User: The target is the bacterial killer suppression protein HigA: MDVNFKSKKLKKVCESMKELQKNFGRQCARKIARRLEVLVSADNLEHVPHTPPERCHQLTQDKDELFAVDVEKQWRIIFIPDHNPIPRKKDGGIDKEKITSIVITDICEDYHR
The starting design is a 72-residue minibinder: MSREELKRRLRKALRRAARELGIELSDEEYDRYIDGYLEENPDALEEDDADEDQFVLYVIAFKQKIRRLRRQ

Folding the sequences together gives this model.
Amino acid sequence: MDVNFKSKKLKKVCESMKELQKNFGRQCARKIARRLEVLVSADNLEHVPHTPPERCHQLTQDKDELFAVDVEKQWRIIFIPDHNPIPRKKDGGIDKEKITSIVITDICEDYHR
Amino acid sequence: MSREELKRRLRKALRRAARELGIELSDEEYDRYIDGYLEENPDALEEDDADEDQFVLYVIAFKQKIRRLRRQ
């Protein structure tokens, strides 16, 4: 898929292993890079694994149309479909097979779990 | 590792990435991306780690770039 970033700062952090390590530590940074590779390599959002280690899923507050992939422990990459309008099925759910572009909005720890 | 060995390992990683996307590049195009890596990563020859993890972010950027070029 096309993978873009919400901000230039987040893009710069994710394009430098030194910056990733500085922000997240060495082990987490390597996993973030591997998850980013999975997202870039997938043809569409349906092809991003919903099984471990990625566990791609839509967040329960779908009013924001947010998706996540797991990095490690409680760390997640948060992203949204980069389509206007966002493709939907007849039941109103997001049509992941038609999502070919995403924007990463955050890389964060889910401390409330 | 030597400069030649690093270039060989990077070329192998880039060719595998292009093959995964079904995109063919010339040897000159690969040389350009390899030279770009060395320019962006002047300390690359000081790495003790011989695995492909050192290239992963560059391979990601490469995949996005060549895919976008194919669309045009």
Where does it sit?

Advisor: Its third helix lies across a largely helical face of the target. Binder V56, L57 and I60 cover a patch including target M17, L20, A33 and L36. Binder D53 and K63 pair with target R30 and E37, while binder Q64, R67, R68 and R71 reach target V40 and the strand from D2 to N4. All structures and outcomes here are computed by a structural model, plausible but untested by measurement.

User: If I introduce N41H and V59I, does predicted binding go down?

Advisor: No, it goes up, and this mutant becomes the running best. The contacts don't show why: binder position 41, in a loop, has no stable contact either way, and 59 only grazes target E37.

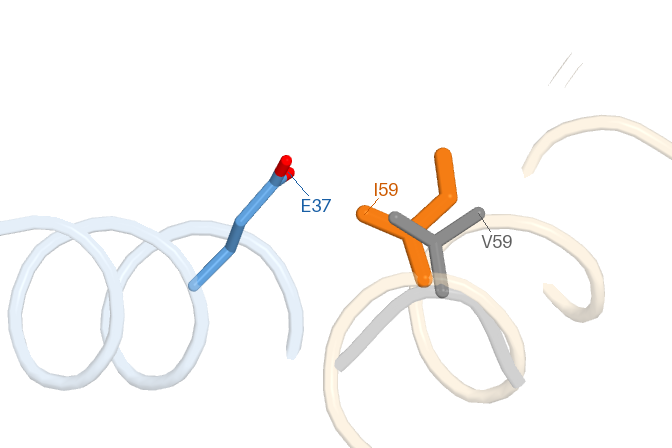
V59I beside target E37, with the old side chain gray, the new one orange and target residues blue. These views use one predicted model apiece and draw its polar contacts as dashes; the text follows the consensus of the predictions, so the two can differ.

User: Should I60R be avoided?

Advisor: Yes, predicted binding drops sharply, so I60 stays. Isoleucine rests against target L36 and E37, whereas the arginine mutant cannot be placed reliably. A long, charged side chain probably fits poorly in this sheltered spot.

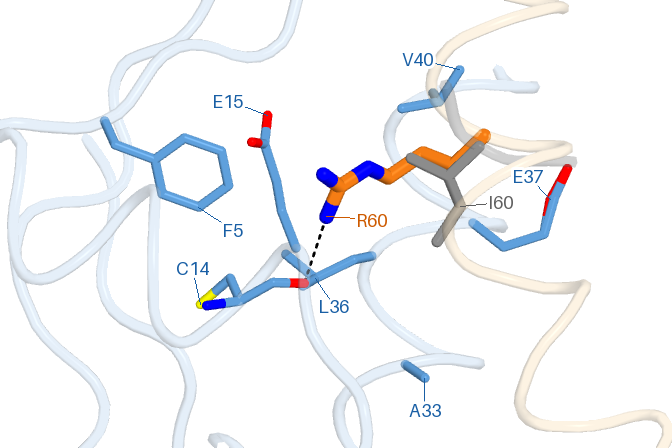
I60R among target residues including L36, E37 and V40.

User: Is V56I an upgrade over the running best?

Advisor: Yes, it's a predicted upgrade and is carried forward. Valine touches target A33, and isoleucine also reaches R34. The extra carbon likely extends the nonpolar contact along the target helix.

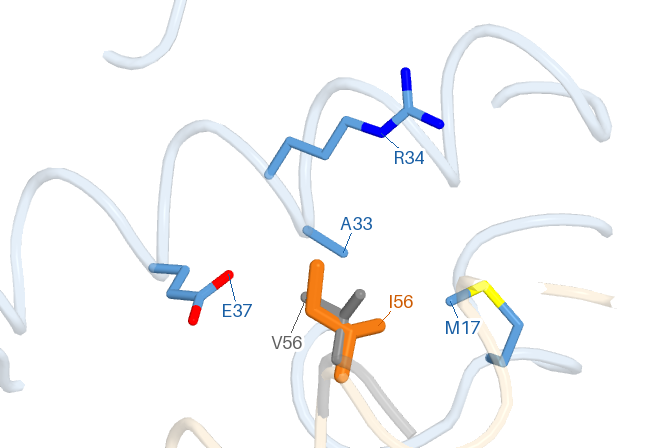
V56I with target M17, A33, R34 and E37.

User: Does R67K undermine what the running best does well?

Advisor: Yes, it badly undermines predicted binding and is dropped. Lysine keeps arginine's salt bridge to target D43 and its hydrogen bonds to the backbone of V40 and S41, even adding A42. Binder K63 loses contact with target V40, but that hardly explains so large a fall.

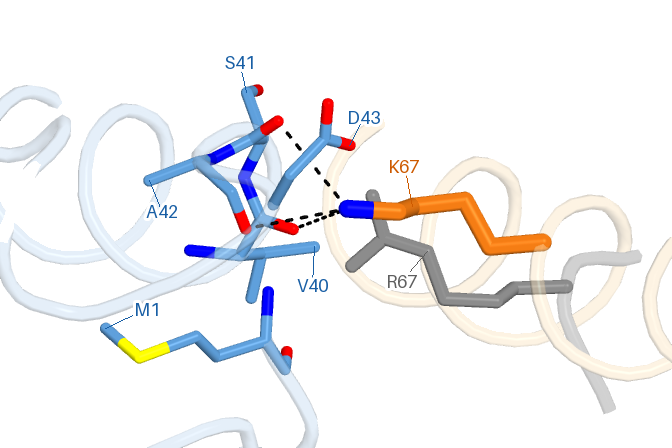
R67K near target V40, S41, A42 and D43.

User: If we swap in Q64F, does the binder hold on any differently?

Advisor: Yes, it is predicted to lose much of its hold, so Q64 stays. Glutamine lies against target V40 and hydrogen-bonds to the V3 backbone. The mutant has no trustworthy pose, perhaps because a bulky ring cannot replace that bond.

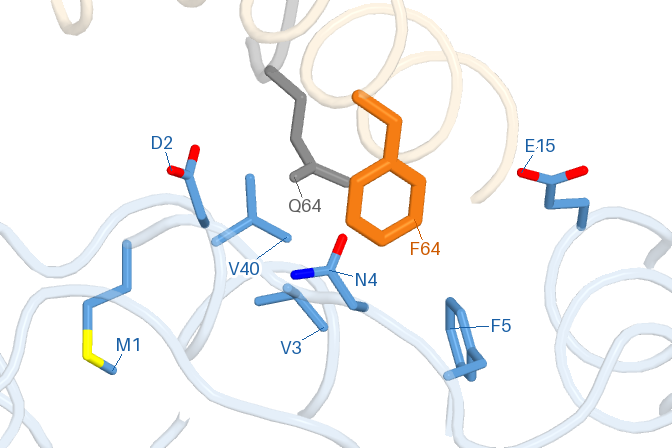
Q64F near target D2, V3, N4 and V40.

User: With D51Q, R67I and R68K together, does predicted binding go down?

Advisor: Yes, steeply, and none is kept. Binder loop position 51 loses its salt bridge to target R30. Position 67 trades its polar bonds for a glancing touch on target M1 and V40, while 68 still only brushes D2 and N4. Binder D53 and I56 also let go of target R34. No single edit can be blamed.

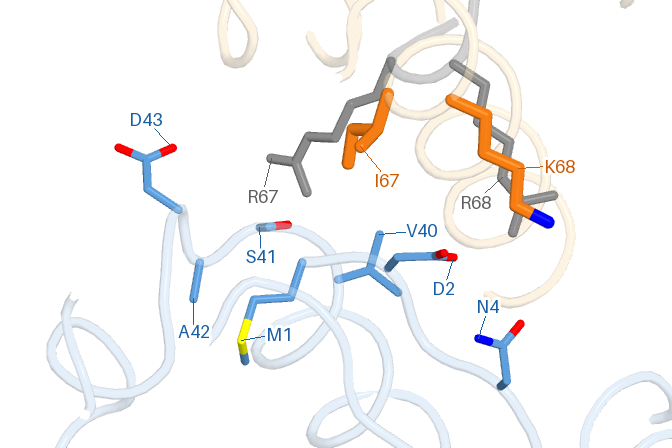
R67I and R68K near target M1, D2, N4, V40 and D43.

User: Should I60E with R71L be avoided?

Advisor: Yes, predicted binding plunges, and the running best stands. No dependable pose emerges. Glutamate would put a negative charge beside target L36 and E37, and leucine cannot keep R71's salt bridge to target D2. Either could be responsible.

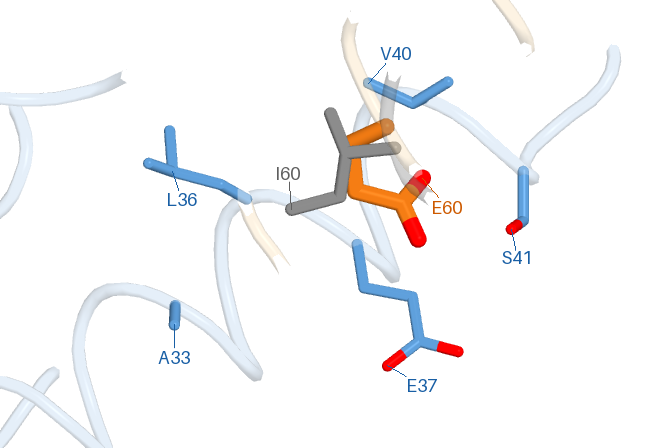
I60E with target A33, L36, E37, V40 and S41.

User: Is the mutant with D51N, D53H and K63D an upgrade?

Advisor: No, it's a large predicted downgrade, with an uncertain pose, and is discarded. Binder D51 and D53 both pair with target R30, D53 also with R34, and K63 with E37. Removing two negative charges and reversing a positive one plausibly spoils that match, though the effects cannot be separated.

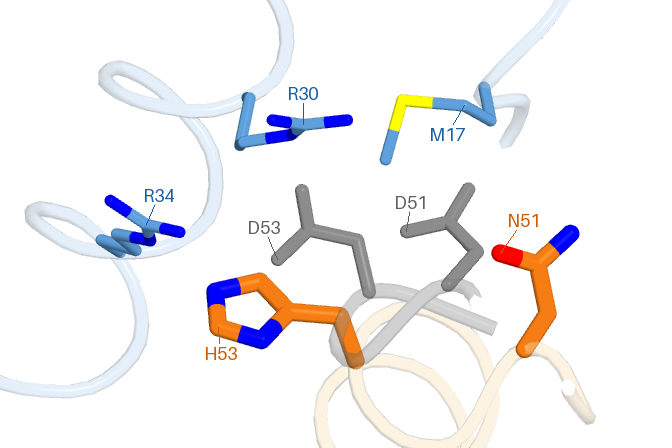
D53H and D51N near target M17, R30 and R34, with the mutant laid onto the earlier pose.

User: Do E20D, K65A and R67I undermine the running best?

Advisor: No, they build on it in the prediction, and all three are carried forward. Binder I67 packs against target V40, replacing arginine's polar bonds. Position 20, in the first helix, stays near the like charge of target E37, and 65 makes no lasting contact. Elsewhere, binder E40 and H41 engage target K11 and E15 respectively, while contacts with R34 lapse. The credit can't be divided, but R67I is evidently tolerable in this company.

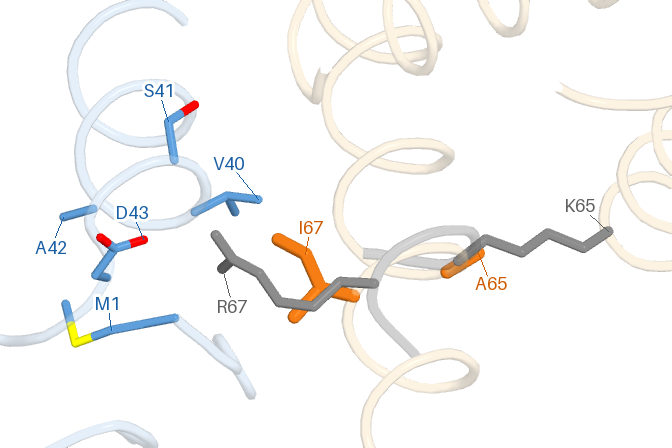
R67I and K65A, with target M1, V40, S41 and D43.

User: If we swap in I67K, does the hold change?

Advisor: Yes, the predicted hold weakens, so I67 stays. Lysine hydrogen-bonds to the backbone of target V40 and S41 but gives up the packing on V40, and binder Q64 and R68 stop packing against target D2. Nonpolar contact seems worth more here than lysine's bonds.

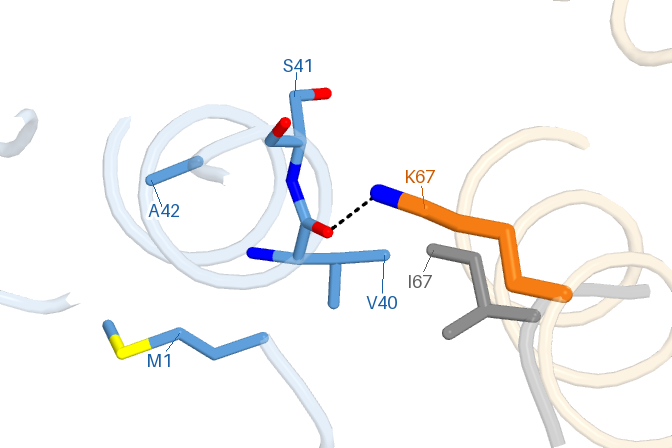
I67K beside target M1, V40, S41 and A42.

User: If I introduce Q64Y, does predicted binding go down?

Advisor: Yes, it drops a long way, and the edit is rejected. Glutamine hydrogen-bonds to target D2 and the backbone of M1 and V3. Tyrosine instead lies against target N4, F5 and K11, and the binder shifts. Both rings tried here fare poorly, suggesting the strand needs a slimmer polar partner.

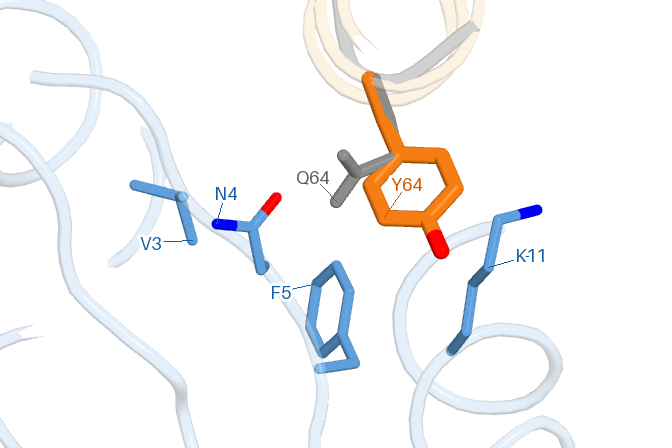
Q64Y with target V3, N4, F5 and K11, the old binder laid onto the new pose.

User: Should going back with I59V be avoided?

Advisor: Not necessarily; it's about neutral in the prediction, and the running best keeps I59. Either side chain just skims target E37. This hints that N41H mattered more in the first mutant, though the surroundings have since changed.

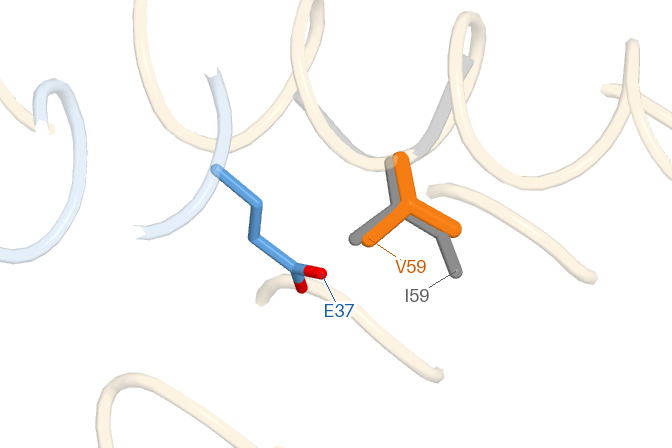
I59V next to target E37.

User: Is D20Y with I60L an upgrade?

Advisor: No, it's a major predicted downgrade, and neither is kept. Binder Y20 removes the like charge near target E37 but finds no stable contact. L60 keeps target L36 and gains V40, but loses A33 and E37. Leucine's different branching may fit poorly, although the tyrosine could also be at fault.

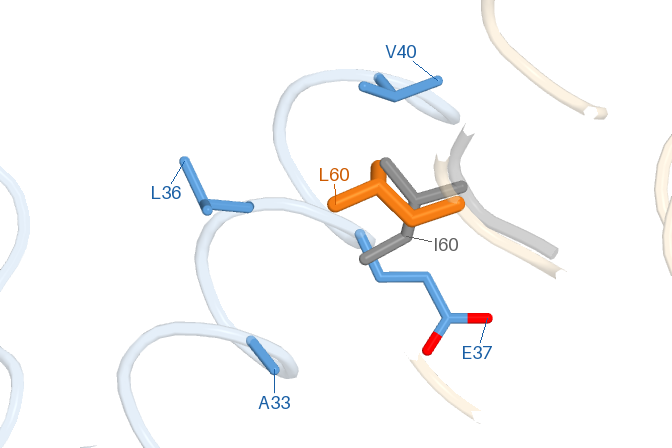
I60L among target A33, L36, E37 and V40.

User: Do H41R, E47M and R68Q undermine the running best?

Advisor: No, the mutant keeps pace in the prediction, without replacing it. Binder R41 exchanges histidine's hydrogen bond with target E15 for a salt bridge, but nears the positive K11. In a loop, binder M47 settles against target S16, which glutamate only grazed. Q68 reduces arginine's network with target D2, V3 and N4 to hydrogen bonding with D2. Gains and losses may cancel.

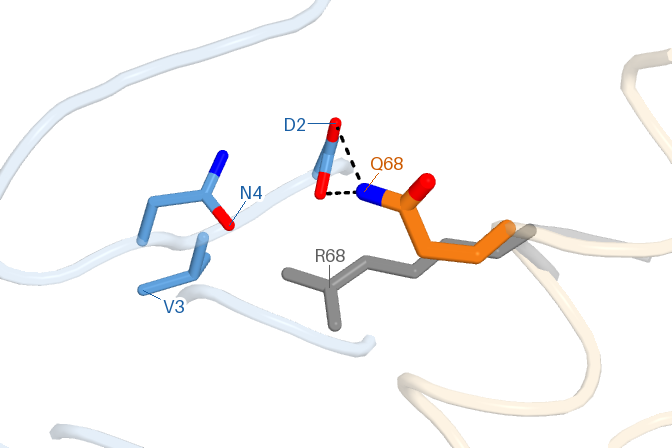
R68Q beside target D2, V3 and N4.

User: If we swap in I60V, does the binder hold on any differently?

Advisor: Yes, it is predicted to hold on better, making this the running best. Valine keeps target L36 and E37 and gives up A33. It branches next to the backbone like isoleucine but is smaller, which may let the helix seat more comfortably.

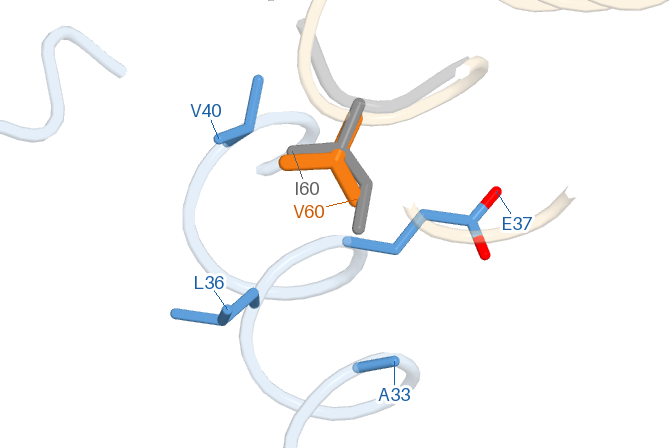
I60V among target A33, L36, E37 and V40.

User: With K63R and R68Y, does predicted binding go down?

Advisor: Yes, it drops heavily, and both are discarded. Binder position 63 loses its salt bridge to target E37 and hydrogen bond to S41, moving onto V40. Y68 keeps none of arginine's bonds to target D2, V3 and N4. The pose shifts, and either edit could be the cause.

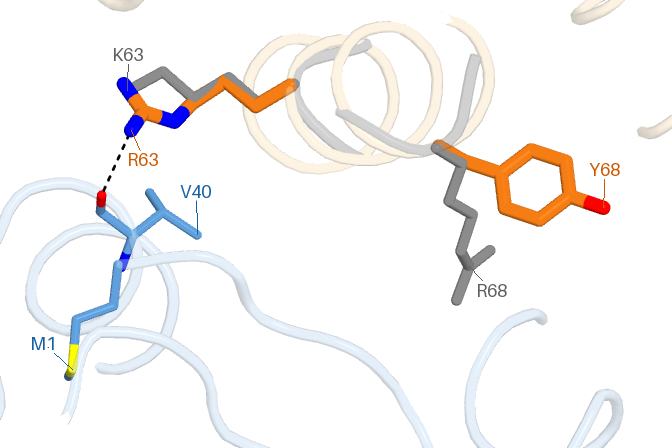
K63R and R68Y with target M1 and V40, the old binder laid onto the new pose.

User: Which design is best overall, and what does this target want?

Advisor: The best carries E20D, N41H, V56I, V59I, I60V, K65A and R67I. It has a confidently modelled interface and is predicted to bind far better than the start: MSREELKRRLRKALRRAARDLGIELSDEEYDRYIDGYLEEHPDALEEDDADEDQFILYIVAFKQAIIRLRRQ

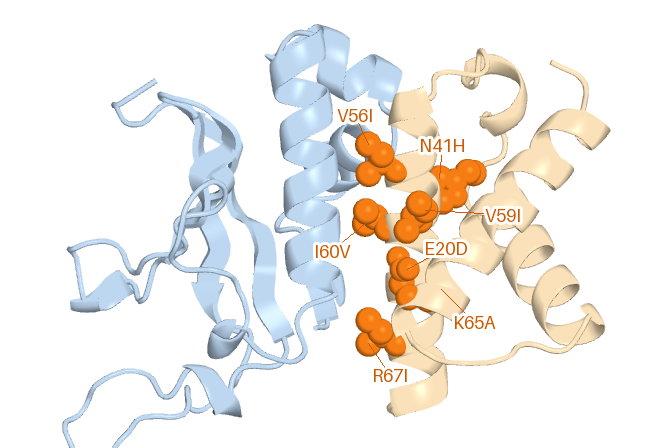
The whole final complex, with the target pale blue, the binder pale orange and side chains that differ from the start as orange spheres.

The predictions favor a nonpolar stripe along the binder's third helix: I56 on target A33 and R34, the never-edited L57 against M17 and L20, a small branched V60 on L36 and E37, and I67 on V40.

Around it they favor matched polar side chains: acidic D51 and D53 facing target R26 and R30, K63 facing E37, H41 at E15, and Q64 and R68 bonding to the strand from D2 to N4. Position 59 accepts valine or isoleucine.

They argue against arginine at 60, aromatic rings at 64 and lysine at 67. Less certainly, since these edits came in groups, they disfavor glutamate or leucine at 60, tyrosine at 68, and replacing D51, D53 or K63.